Biochemist: The target is a 2'-5' RNA ligase from Mesorhizobium, possibly just one domain of it: MEQLSFGLPALPRATVRLLFFALRPDAAVNAEVDRCLPVWRGRFGLRGKAMAPARRHVSLLALGPRTRLPAGHVERVCSAAAGFSCPPFEIRFDRIMRFGGNNIVLTGGNGNLATDAFRQDLATRLRNALPPQHGRFTPHMTLLHDRGASFATSEIEPLGWVVRDFVLVESYRGEGLHVEVDRWPLADGAAVPPIDALAAT

The starting design is a 77-residue minibinder: SPYAPLREIAAEARGAETHEDVEYYLEATESQLFQMLDDDEDEYDRYLAVLEAIRESGLSAAEKREVLLALIRHVIQ

Structure prediction before any mutation:
Amino acid sequence: MEQLSFGLPALPRATVRLLFFALRPDAAVNAEVDRCLPVWRGRFGLRGKAMAPARRHVSLLALGPRTRLPAGHVERVCSAAAGFSCPPFEIRFDRIMRFGGNNIVLTGGNGNLATDAFRQDLATRLRNALPPQHGRFTPHMTLLHDRGASFATSEIEPLGWVVRDFVLVESYRGEGLHVEVDRWPLADGAAVPPIDALAAT
Amino acid sequence: SPYAPLREIAAEARGAETHEDVEYYLEATESQLFQMLDDDEDEYDRYLAVLEAIRESGLSAAEKREVLLALIRHVIQ
């Protein structure tokens, strides 16, 4: 209910459509998360609302709100992403923590260097189409929101998967709806890493 | 601390003098908040609205810098 103003005129609340690149768990990974979630709730005293399986993801890079994007921009981004080629890699979560206020997330230590490298390579590929990417990247997947008692970052039995594709998501804020705008497979290194495809974009 | 990247942005932003400097730190803050909060739609969207209000304001670069720093202090608390 708190309105943040900082001495500025209040802006009308409009429905925001936020676009971002993400990695998404498949049905098997979601089933494993669903199986573990009651155990984690008991161990860590978590009472908040769980993220629907269809909304679970690992955020990579933001494009921003749709209203800030010029006409044709999303199409150009998708065309540039289509030229990107990278072998599949493993993502691994071995910690659960409170992250960014009320988010309870899975995250990992050293097992996520490949995810960080992938994000950096994608950002480089898209450098002419994205705002500059700043700060530190912490790969994570939100399980639920919880305003409850704090808990310390804790180890869990590792959970992970081999990332074989990535997506562009449009999130309809306030509606709990993620729309998949496009999706790109990752290819084995022997399959197709065409240098010429980068030059054509 | 999970807030260390925001503290680093704030420390550097104190030296911002031009509108271009301030825009750089607005983008850095937006990007870091996305990394931390994108799934908390109410909270992230409120902070995004403040960042856009700063961008669209008629404030001087120094005034925009001070509002950005106040936002970061609010988030860290």
């Amino acid at each position: 209910m708190e309105q943040l103003s900082f001495g500025l005129p209040a802006l009308p609340r409009a429905t925001v459509r936020l676009l971002f690149f993400a990695l998404r768990p498949d049905a098997a990974v979601n089933a494993e998360v669903d199986r573990c979630l009651p155990v984690w709730r008991g161990r860590f005293g978590l009472r908040g609302k769980a993220m629907a399986p269809a909304r679970r993801h690992v955020s990579l890079l933001a494009l921003g709100p749709r209203t800030r994007l010029p006409a044709g921009h999303v199409e150009r981004v998708c065309s540039a992403a289509a030229g990107f080629s990278c072998p599949p890699f493993e993502i691994r979560f071995d910690r659960i923590m409170r992250f960014g206020g009320n988010n309870i997330v899975l995250t990992g230590g050293n097992g996520n260097l490949a995810t960080d490298a992938f994000r950096q390579d994608l950002a480089t590929r898209l450098r002419n189409a994205l705002p500059p990417q700043h700060g530190r990247f912490t790969p994570h997947m939100t399980l639920l929101h919880d305003r409850g008692a704090s808990f310390a970052t804790s180890e869990i039995e590792p959970l992970g998967w081999v990332v074989r594709d990535f997506v562009l998501v449009e999130s309809y804020r306030g509606e709990g709806l993620h729309v998949e705008v496009d999706r790109w497979p990752l290819a084995d290194g022997a399959a197709v890493p065409p240098i010429d495809a980068l030059a054509a974009t | 601390s999970p807030y260390a990247p925001l503290r680093e942005i704030a420390a550097e932003a104190r030296g911002a003098e031009t509108h271009e400097d301030v825009e750089y730190y607005l983008e850095a803050t937006e990007s870091q908040l996305f990394q931390m909060l994108d799934d908390d739609e109410d909270e992230y969207d409120r902070y995004l609205a403040v960042l856009e209000a700063i961008r669209e304001s008629g404030l001087s670069a120094a005034e925009k810098r001070e509002v950005l720093l106040a936002l970061i202090r609010h988030v860290i608390q």

How does it sit?

Structural biologist: Every structure and binding effect here is inferred by computation, not observed. The binder has four helices. On helix 2, Phe34 nestles against the target's Leu18, Phe20, Ser59 and Ala62. In the following loop, Asp38 and Asp39 hydrogen-bond to target His57, while Glu41 and Asp45 on helix 3 meet target arginines. Helices 3 and 4 cradle the target's Leu4, Phe6 and Leu8, and helix 1 reaches its Arg136.

Biochemist: Is the Glu30Gln/Glu41Arg variant predicted to strengthen or weaken binding?

Structural biologist: Predicted to weaken it greatly. Binder position 30 trades its salt bridge with target Arg68 for contact with Pro65. Position 41 loses its salt bridge to target Arg55 and its hydrogen bond to the Gly174 backbone, bonding to the Arg173 backbone instead. Adding positive charge among arginines is probably costly.

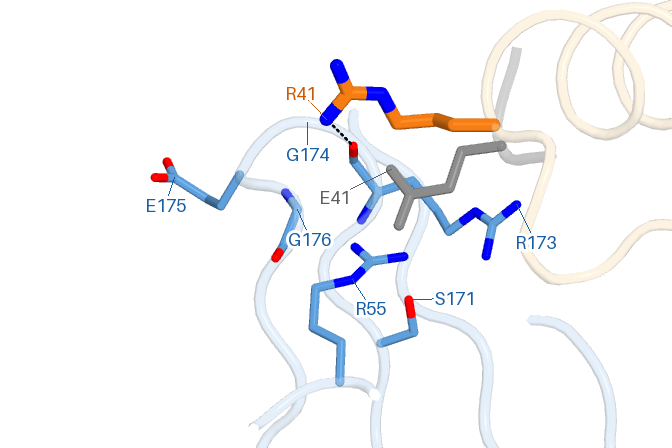
Glu41Arg near target Arg55, Arg173 and Gly174, with the old side chain gray, the new one orange and target residues blue. Only one of the repeated predictions is pictured each time, with dashes for its possible hydrogen bonds; some don't hold up in repeat predictions, and the text doesn't count them.

Biochemist: What is your best estimate for Asp38Trp/Glu41Asp?

Structural biologist: Weaker binding, by this estimate. The tryptophan gives up hydrogen bonds to target His57 and Ser59 to lie against Leu18, Phe20, Ser171 and Arg173. The shorter Asp41 pairs with Arg173 but misses the target's Arg55 and Gly174. Either replacement could be responsible.

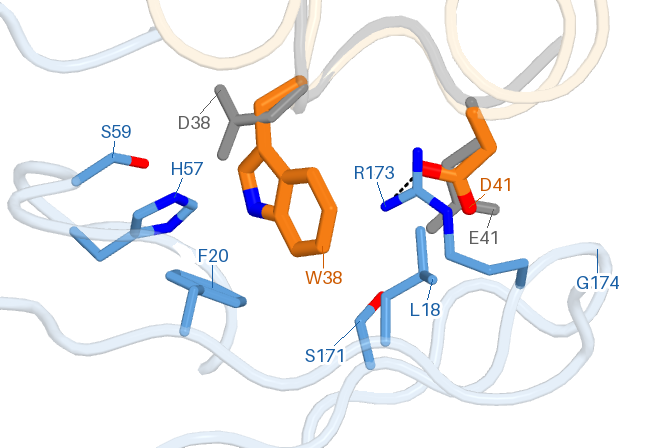
Asp38Trp/Glu41Asp with target Leu18, Phe20, His57, Ser59 and Arg173.

Biochemist: Does Glu41Lys/Leu48Ile undermine what the parent, our best design so far, does well?

Structural biologist: Yes, severely, the prediction says. Lys41 merely rests against target Gly174, without the glutamate's salt bridge or hydrogen bond, and binder Asp39 loses target Thr142. Leu48 on helix 3 only grazed the target, so I suspect the charge reversal.

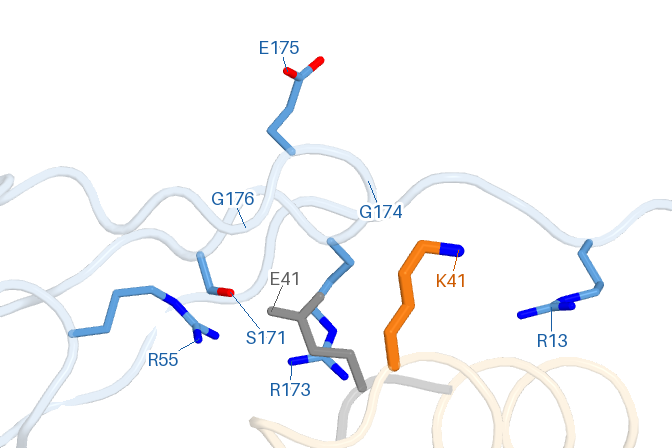
Glu41Lys near target Arg55, Arg173 and Gly174.

Biochemist: If Asp40Asn/Asp45Trp were the only difference from the parent, would binding remain the same?

Structural biologist: No, it is expected to fall sharply. Loop residue 40 leaves target His145 to hydrogen-bond with Asn102. Trp45 touches target Val16 and Arg173 but cannot form the aspartate's salt bridge. Removing two acids may suit this basic surface poorly.

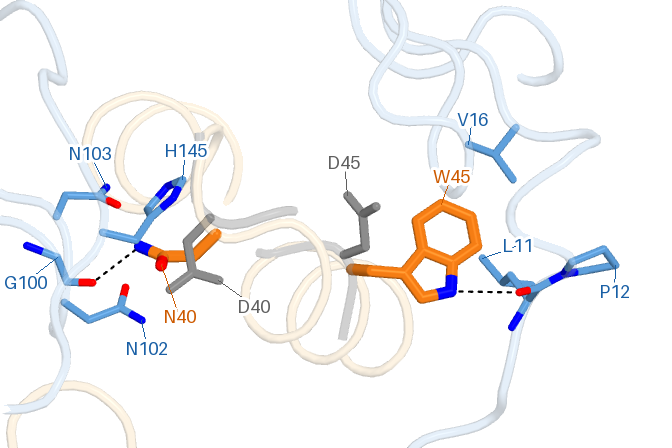
Asp40Asn/Asp45Trp with target Val16, Asn102 and His145.

Biochemist: Which way is Ala4Gln/Glu56Lys predicted to move binding?

Structural biologist: Neither way; predicted binding stays about the same. Binder Ala4 on helix 1 only brushes target Arg136, as Glu56 on helix 3 does Leu11, and neither new side chain makes steady contact. Such peripheral positions seem tolerant, even of a charge reversal.

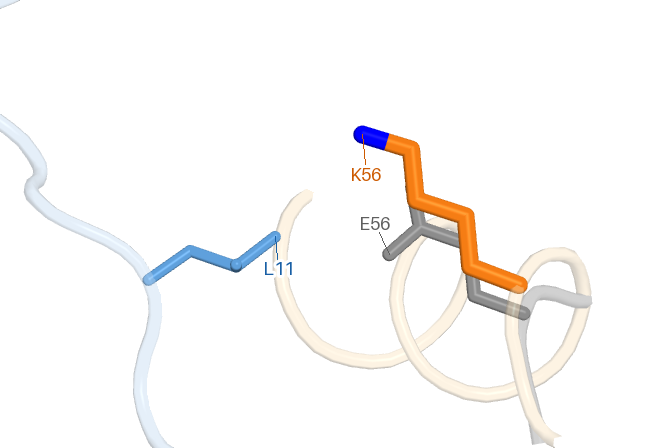
Glu56Lys beside target Leu11.

Biochemist: Would you estimate that Asp39Trp/Ile54Val strengthens, weakens or preserves binding?

Structural biologist: Weakens it greatly, by this estimate. Asp39 tucks against target Met51 and hydrogen-bonds to His57, Thr142 and, through the backbone, His145. Tryptophan loses that network, and binder Met36 lets go of target Asn103. Position 54 skims target Leu8 either way, so the likelier cause is a ring too big for this polar site.

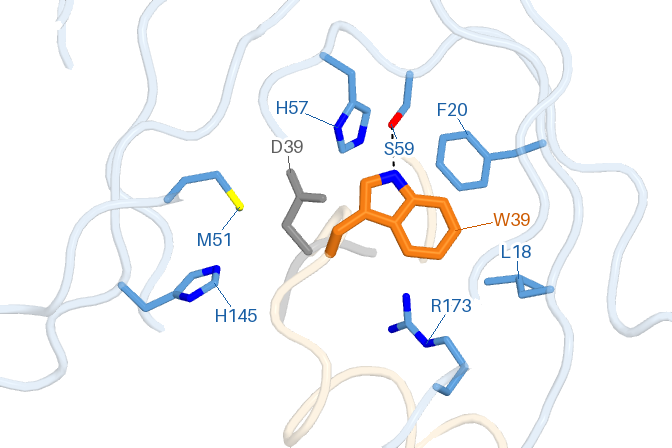
Asp39Trp near target Met51, His57 and His145.

Biochemist: Does Glu8Trp/Asp45Leu undercut the parent?

Structural biologist: Yes, predicted binding drops. The binder's salt bridges from position 8 to target Arg136 and from 45 to Arg173 both vanish, and Leu45 settles against target Val16. The whole binder shifts too, which makes blame hard to assign.

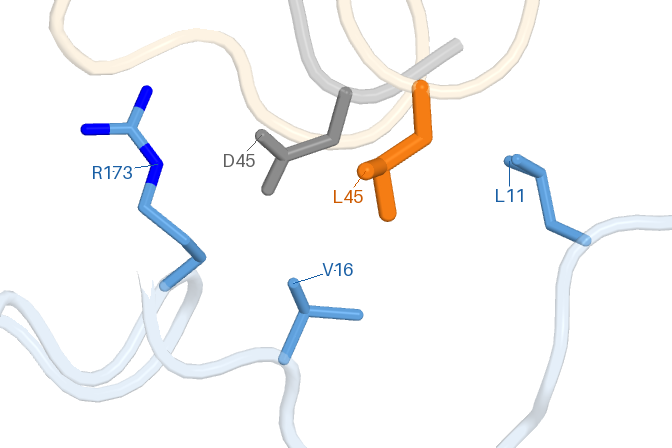
Asp45Leu with target Val16 and Arg173.

Biochemist: With only Glu41Asp/Tyr47Phe changed, would binding hold?

Structural biologist: No, it is expected to decrease. On helix 3, Phe47 touches target Leu4 just as the tyrosine does. Asp41 keeps the charge but makes only a backbone hydrogen bond with target Arg173, and the neighbouring loop rearranges its bonds. The glutamate's length may matter as well as its charge.

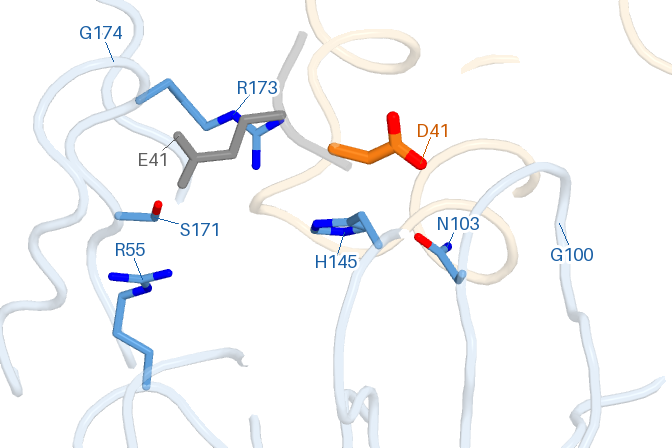
Glu41Asp near target Arg55, Arg173 and Gly174.

Biochemist: Is Leu37Glu/Glu41Asp predicted to bind more tightly or less?

Structural biologist: Less tightly, in the model. Leu37, at the end of helix 2, covers target Gly100, a contact the glutamate loses. Asp41 swaps its usual partners for target Arg147, and the binder shifts. A new salt bridge apparently does not make up for those losses.

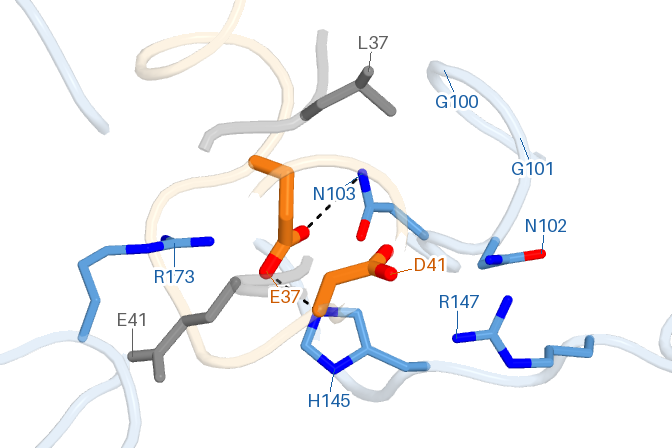
Leu37Glu/Glu41Asp with target Gly100, Asn103, Arg147 and Arg173.

Biochemist: What do you estimate for Tyr24Leu/Asp45Trp?

Structural biologist: Weaker binding, as computed. Position 24 on helix 2 stays at the fringe of target His134. Trp45 spreads over the target from Thr15 to Leu18 but forfeits the Arg173 salt bridge, while binder Phe34 loses Leu18. Broader contact seems a poor exchange for that charge pair.

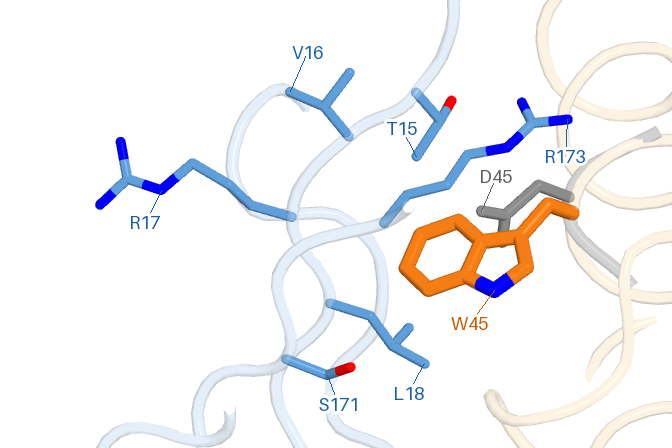
Asp45Trp with target Thr15, Val16, Arg17, Leu18 and Arg173.

Biochemist: Does Ala4Leu/Glu8Ile undermine the parent's hold?

Structural biologist: No, it is predicted to keep pace. Neither new side chain on helix 1 steadily touches the target, so Glu8's salt bridge to target Arg136 looks dispensable. Exposed charge pairs often contribute little, because water competes for both partners.

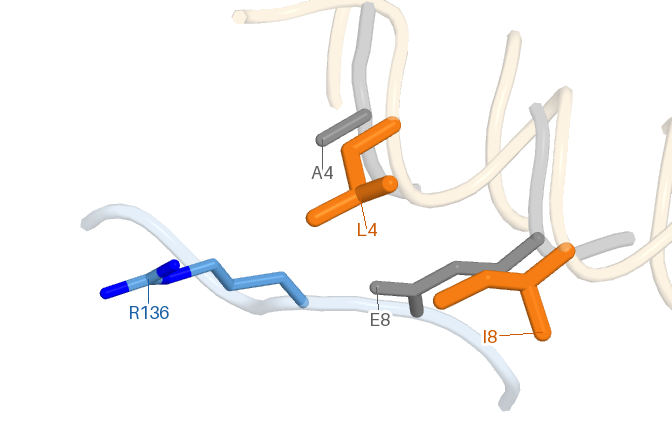
Ala4Leu/Glu8Ile beside target Arg136.

Biochemist: If Asp39Asn/Ala70Glu were the only difference, would binding stay the same?

Structural biologist: Yes, about the same, by prediction. Asn39 loses the hydrogen bond to target His57 but keeps Met51, Thr142 and His145. On helix 4, Glu70 still touches target Phe6. Size and polarity seem to count for more than charge at 39.

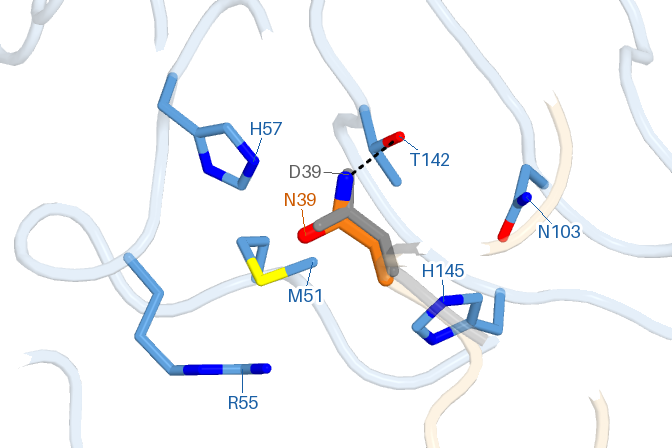
Asp39Asn with target Met51, His57, Thr142 and His145.

Biochemist: Is Glu41Tyr/Ala70Val predicted to strengthen or weaken binding?

Structural biologist: Predicted to weaken it. Val70 keeps the contact with target Phe6. Tyr41 lies along target Arg173 and Gly176 without the glutamate's links to Arg55 and Gly174, which is probably the main cost.

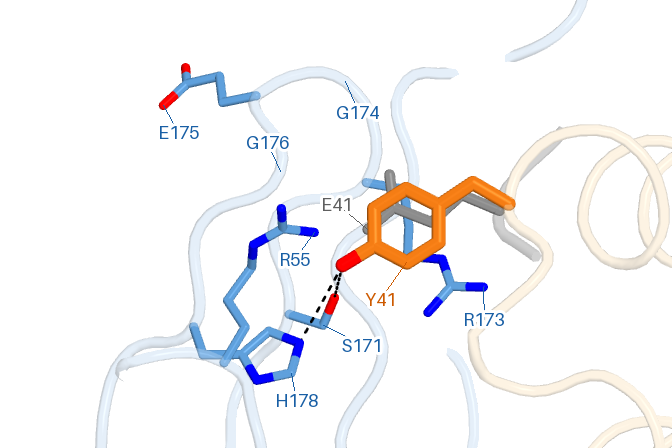
Glu41Tyr near target Arg55, Arg173, Gly174 and Gly176.

Biochemist: And your best estimate for Pro5Asn/Leu37Phe?

Structural biologist: Stronger binding, by this estimate, so it becomes the parent. Where Pro5 on helix 1 simply touched target Arg136, Asn5 hydrogen-bonds to its backbone and contacts Gly135. Phe37 covers target Gly101 as well as Gly100, and glycines leave backbone exposed for a flat ring to lie on. Binder Ser31 also gains a hydrogen bond to the target's Pro132 backbone. Either replacement could be helping.

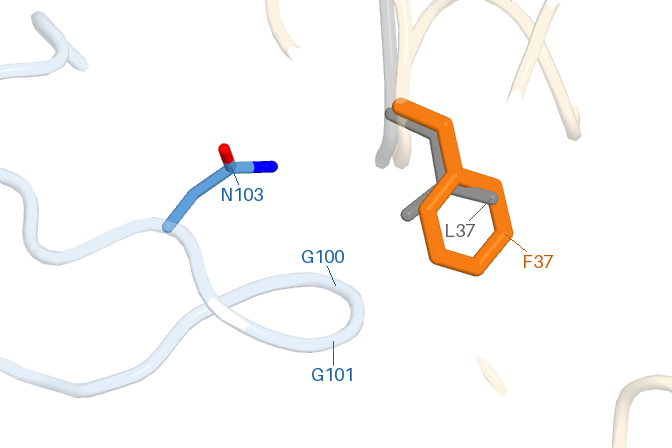
Leu37Phe with target Gly100, Gly101 and Asn103.

Biochemist: Does Ala28Leu/Asp38Gly undermine what this new parent does well?

Structural biologist: No, it is predicted to build on it, and becomes the parent in turn, carrying all four replacements. Leu28 on helix 2 adds target Gln133 to the alanine's contacts with Pro132 and His134, while binder Ser31 and Glu8 gain hydrogen bonds to that loop. Gly38 drops the bonds to target His57 and Ser59 but keeps the backbone one to Arg173. Leucine may fill a gap, or glycine may ease the binder's turn; I cannot separate them.

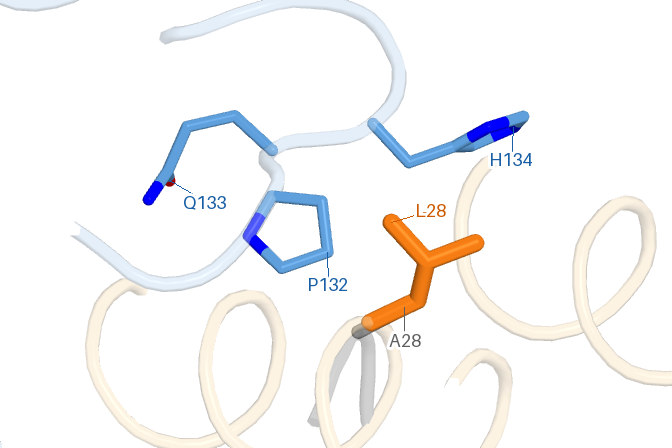
Ala28Leu with target Pro132, Gln133 and His134.

Biochemist: With Phe34Leu/Glu52Ile as the only difference, would binding be unchanged?

Structural biologist: No, it is expected to decrease greatly. Leu34 retains target Leu18 but loses Phe20, Ser59 and Ala62, probably underfilling the pocket. Position 52 on helix 3 also loses target Leu11, and binder Ser31 loses its hydrogen bonds to Pro132 and Gln133.

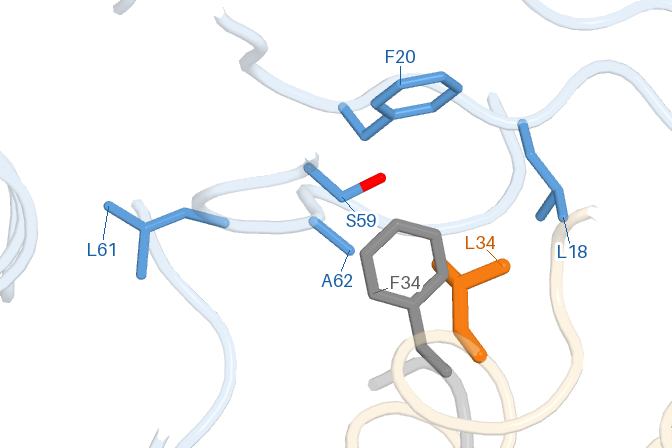
Phe34Leu with target Leu18, Phe20, Ser59 and Ala62.

Biochemist: Which way does the prediction go for Glu30Asp/Glu41Leu?

Structural biologist: Toward weaker binding. The shorter Asp30 misses target Arg68, though binder Glu23 and Glu27 pair with it instead. Leu41 touches target Leu18 and Ser171 through Arg173 but cannot hydrogen-bond to Gly174. Every replacement at 41 loses that bond, which suggests it matters, although none comes alone.

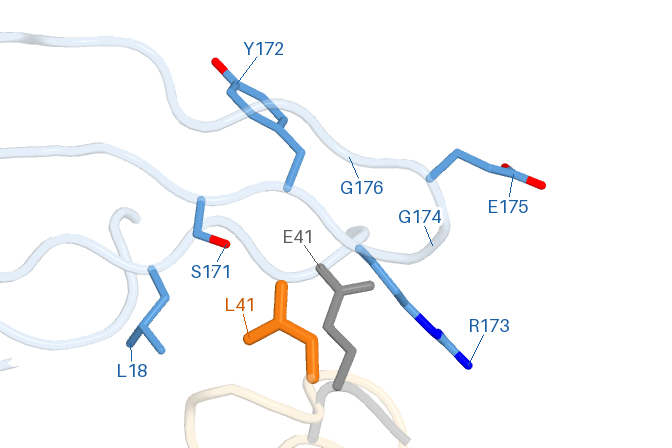
Glu41Leu with target Leu18, Ser171, Tyr172, Arg173 and Gly174.

Biochemist: Would you estimate that Gln35Tyr/Asp39Tyr strengthens, weakens or preserves binding?

Structural biologist: Weakens it, by this estimate. Tyr35 on helix 2 turns glancing contacts with target Phe99, Phe137 and His140 into firm ones and hydrogen-bonds to the Thr138 backbone. Tyr39, however, touches target Met51, His57 and Asn103 with none of the aspartate's hydrogen bonds, which plausibly outweighs any gain.

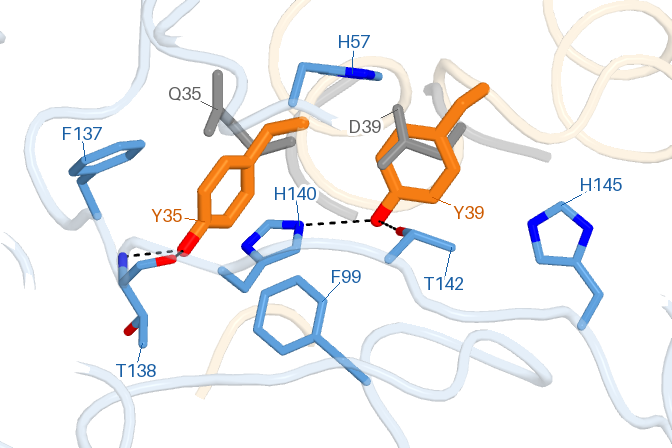
Gln35Tyr/Asp39Tyr with target Phe99, Phe137, His140, His57 and Thr142.

Biochemist: Which design is best overall?

Structural biologist: Pro5Asn/Ala28Leu/Leu37Phe/Asp38Gly, which is predicted to bind far better than the start, with a confidently modelled interface: SPYANLREIAAEARGAETHEDVEYYLELTESQLFQMFGDDEDEYDRYLAVLEAIRESGLSAAEKREVLLALIRHVIQ

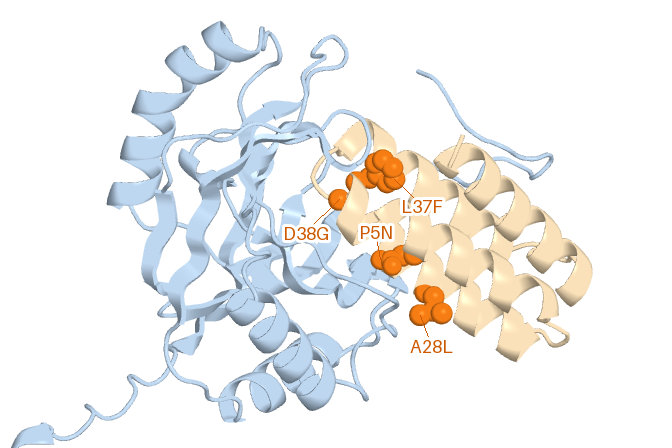
The final complex, with the target pale blue, the binder pale orange and side chains that differ from the start as orange spheres.

Biochemist: So what does this target want from a binder?

Structural biologist: The predictions favor an aromatic ring at binder position 34, in the target's Leu18 and Phe20 pocket, and a small polar residue, aspartate or asparagine, at 39 beside Thr142. They favor glutamate at 41 and aspartate at 45 around the target's Arg173 and Gly174, and probably glutamate at 30 facing Arg68. Asn5 and Leu28 against the target loop from Pro132 to Arg136, Phe37 over Gly100 and glycine at 38 are favored in combination. The largely nonpolar cradle for target Leu4, Phe6 and Leu8 persists, while binder positions 4, 8, 56 and 70 look tolerant. Since replacements come in pairs, individual roles remain inferences, but the predictions argue against positive charge at 41, bulky rings at 39, a smaller side chain at 34, and trading the acids at 41 and 45 for hydrophobic contact.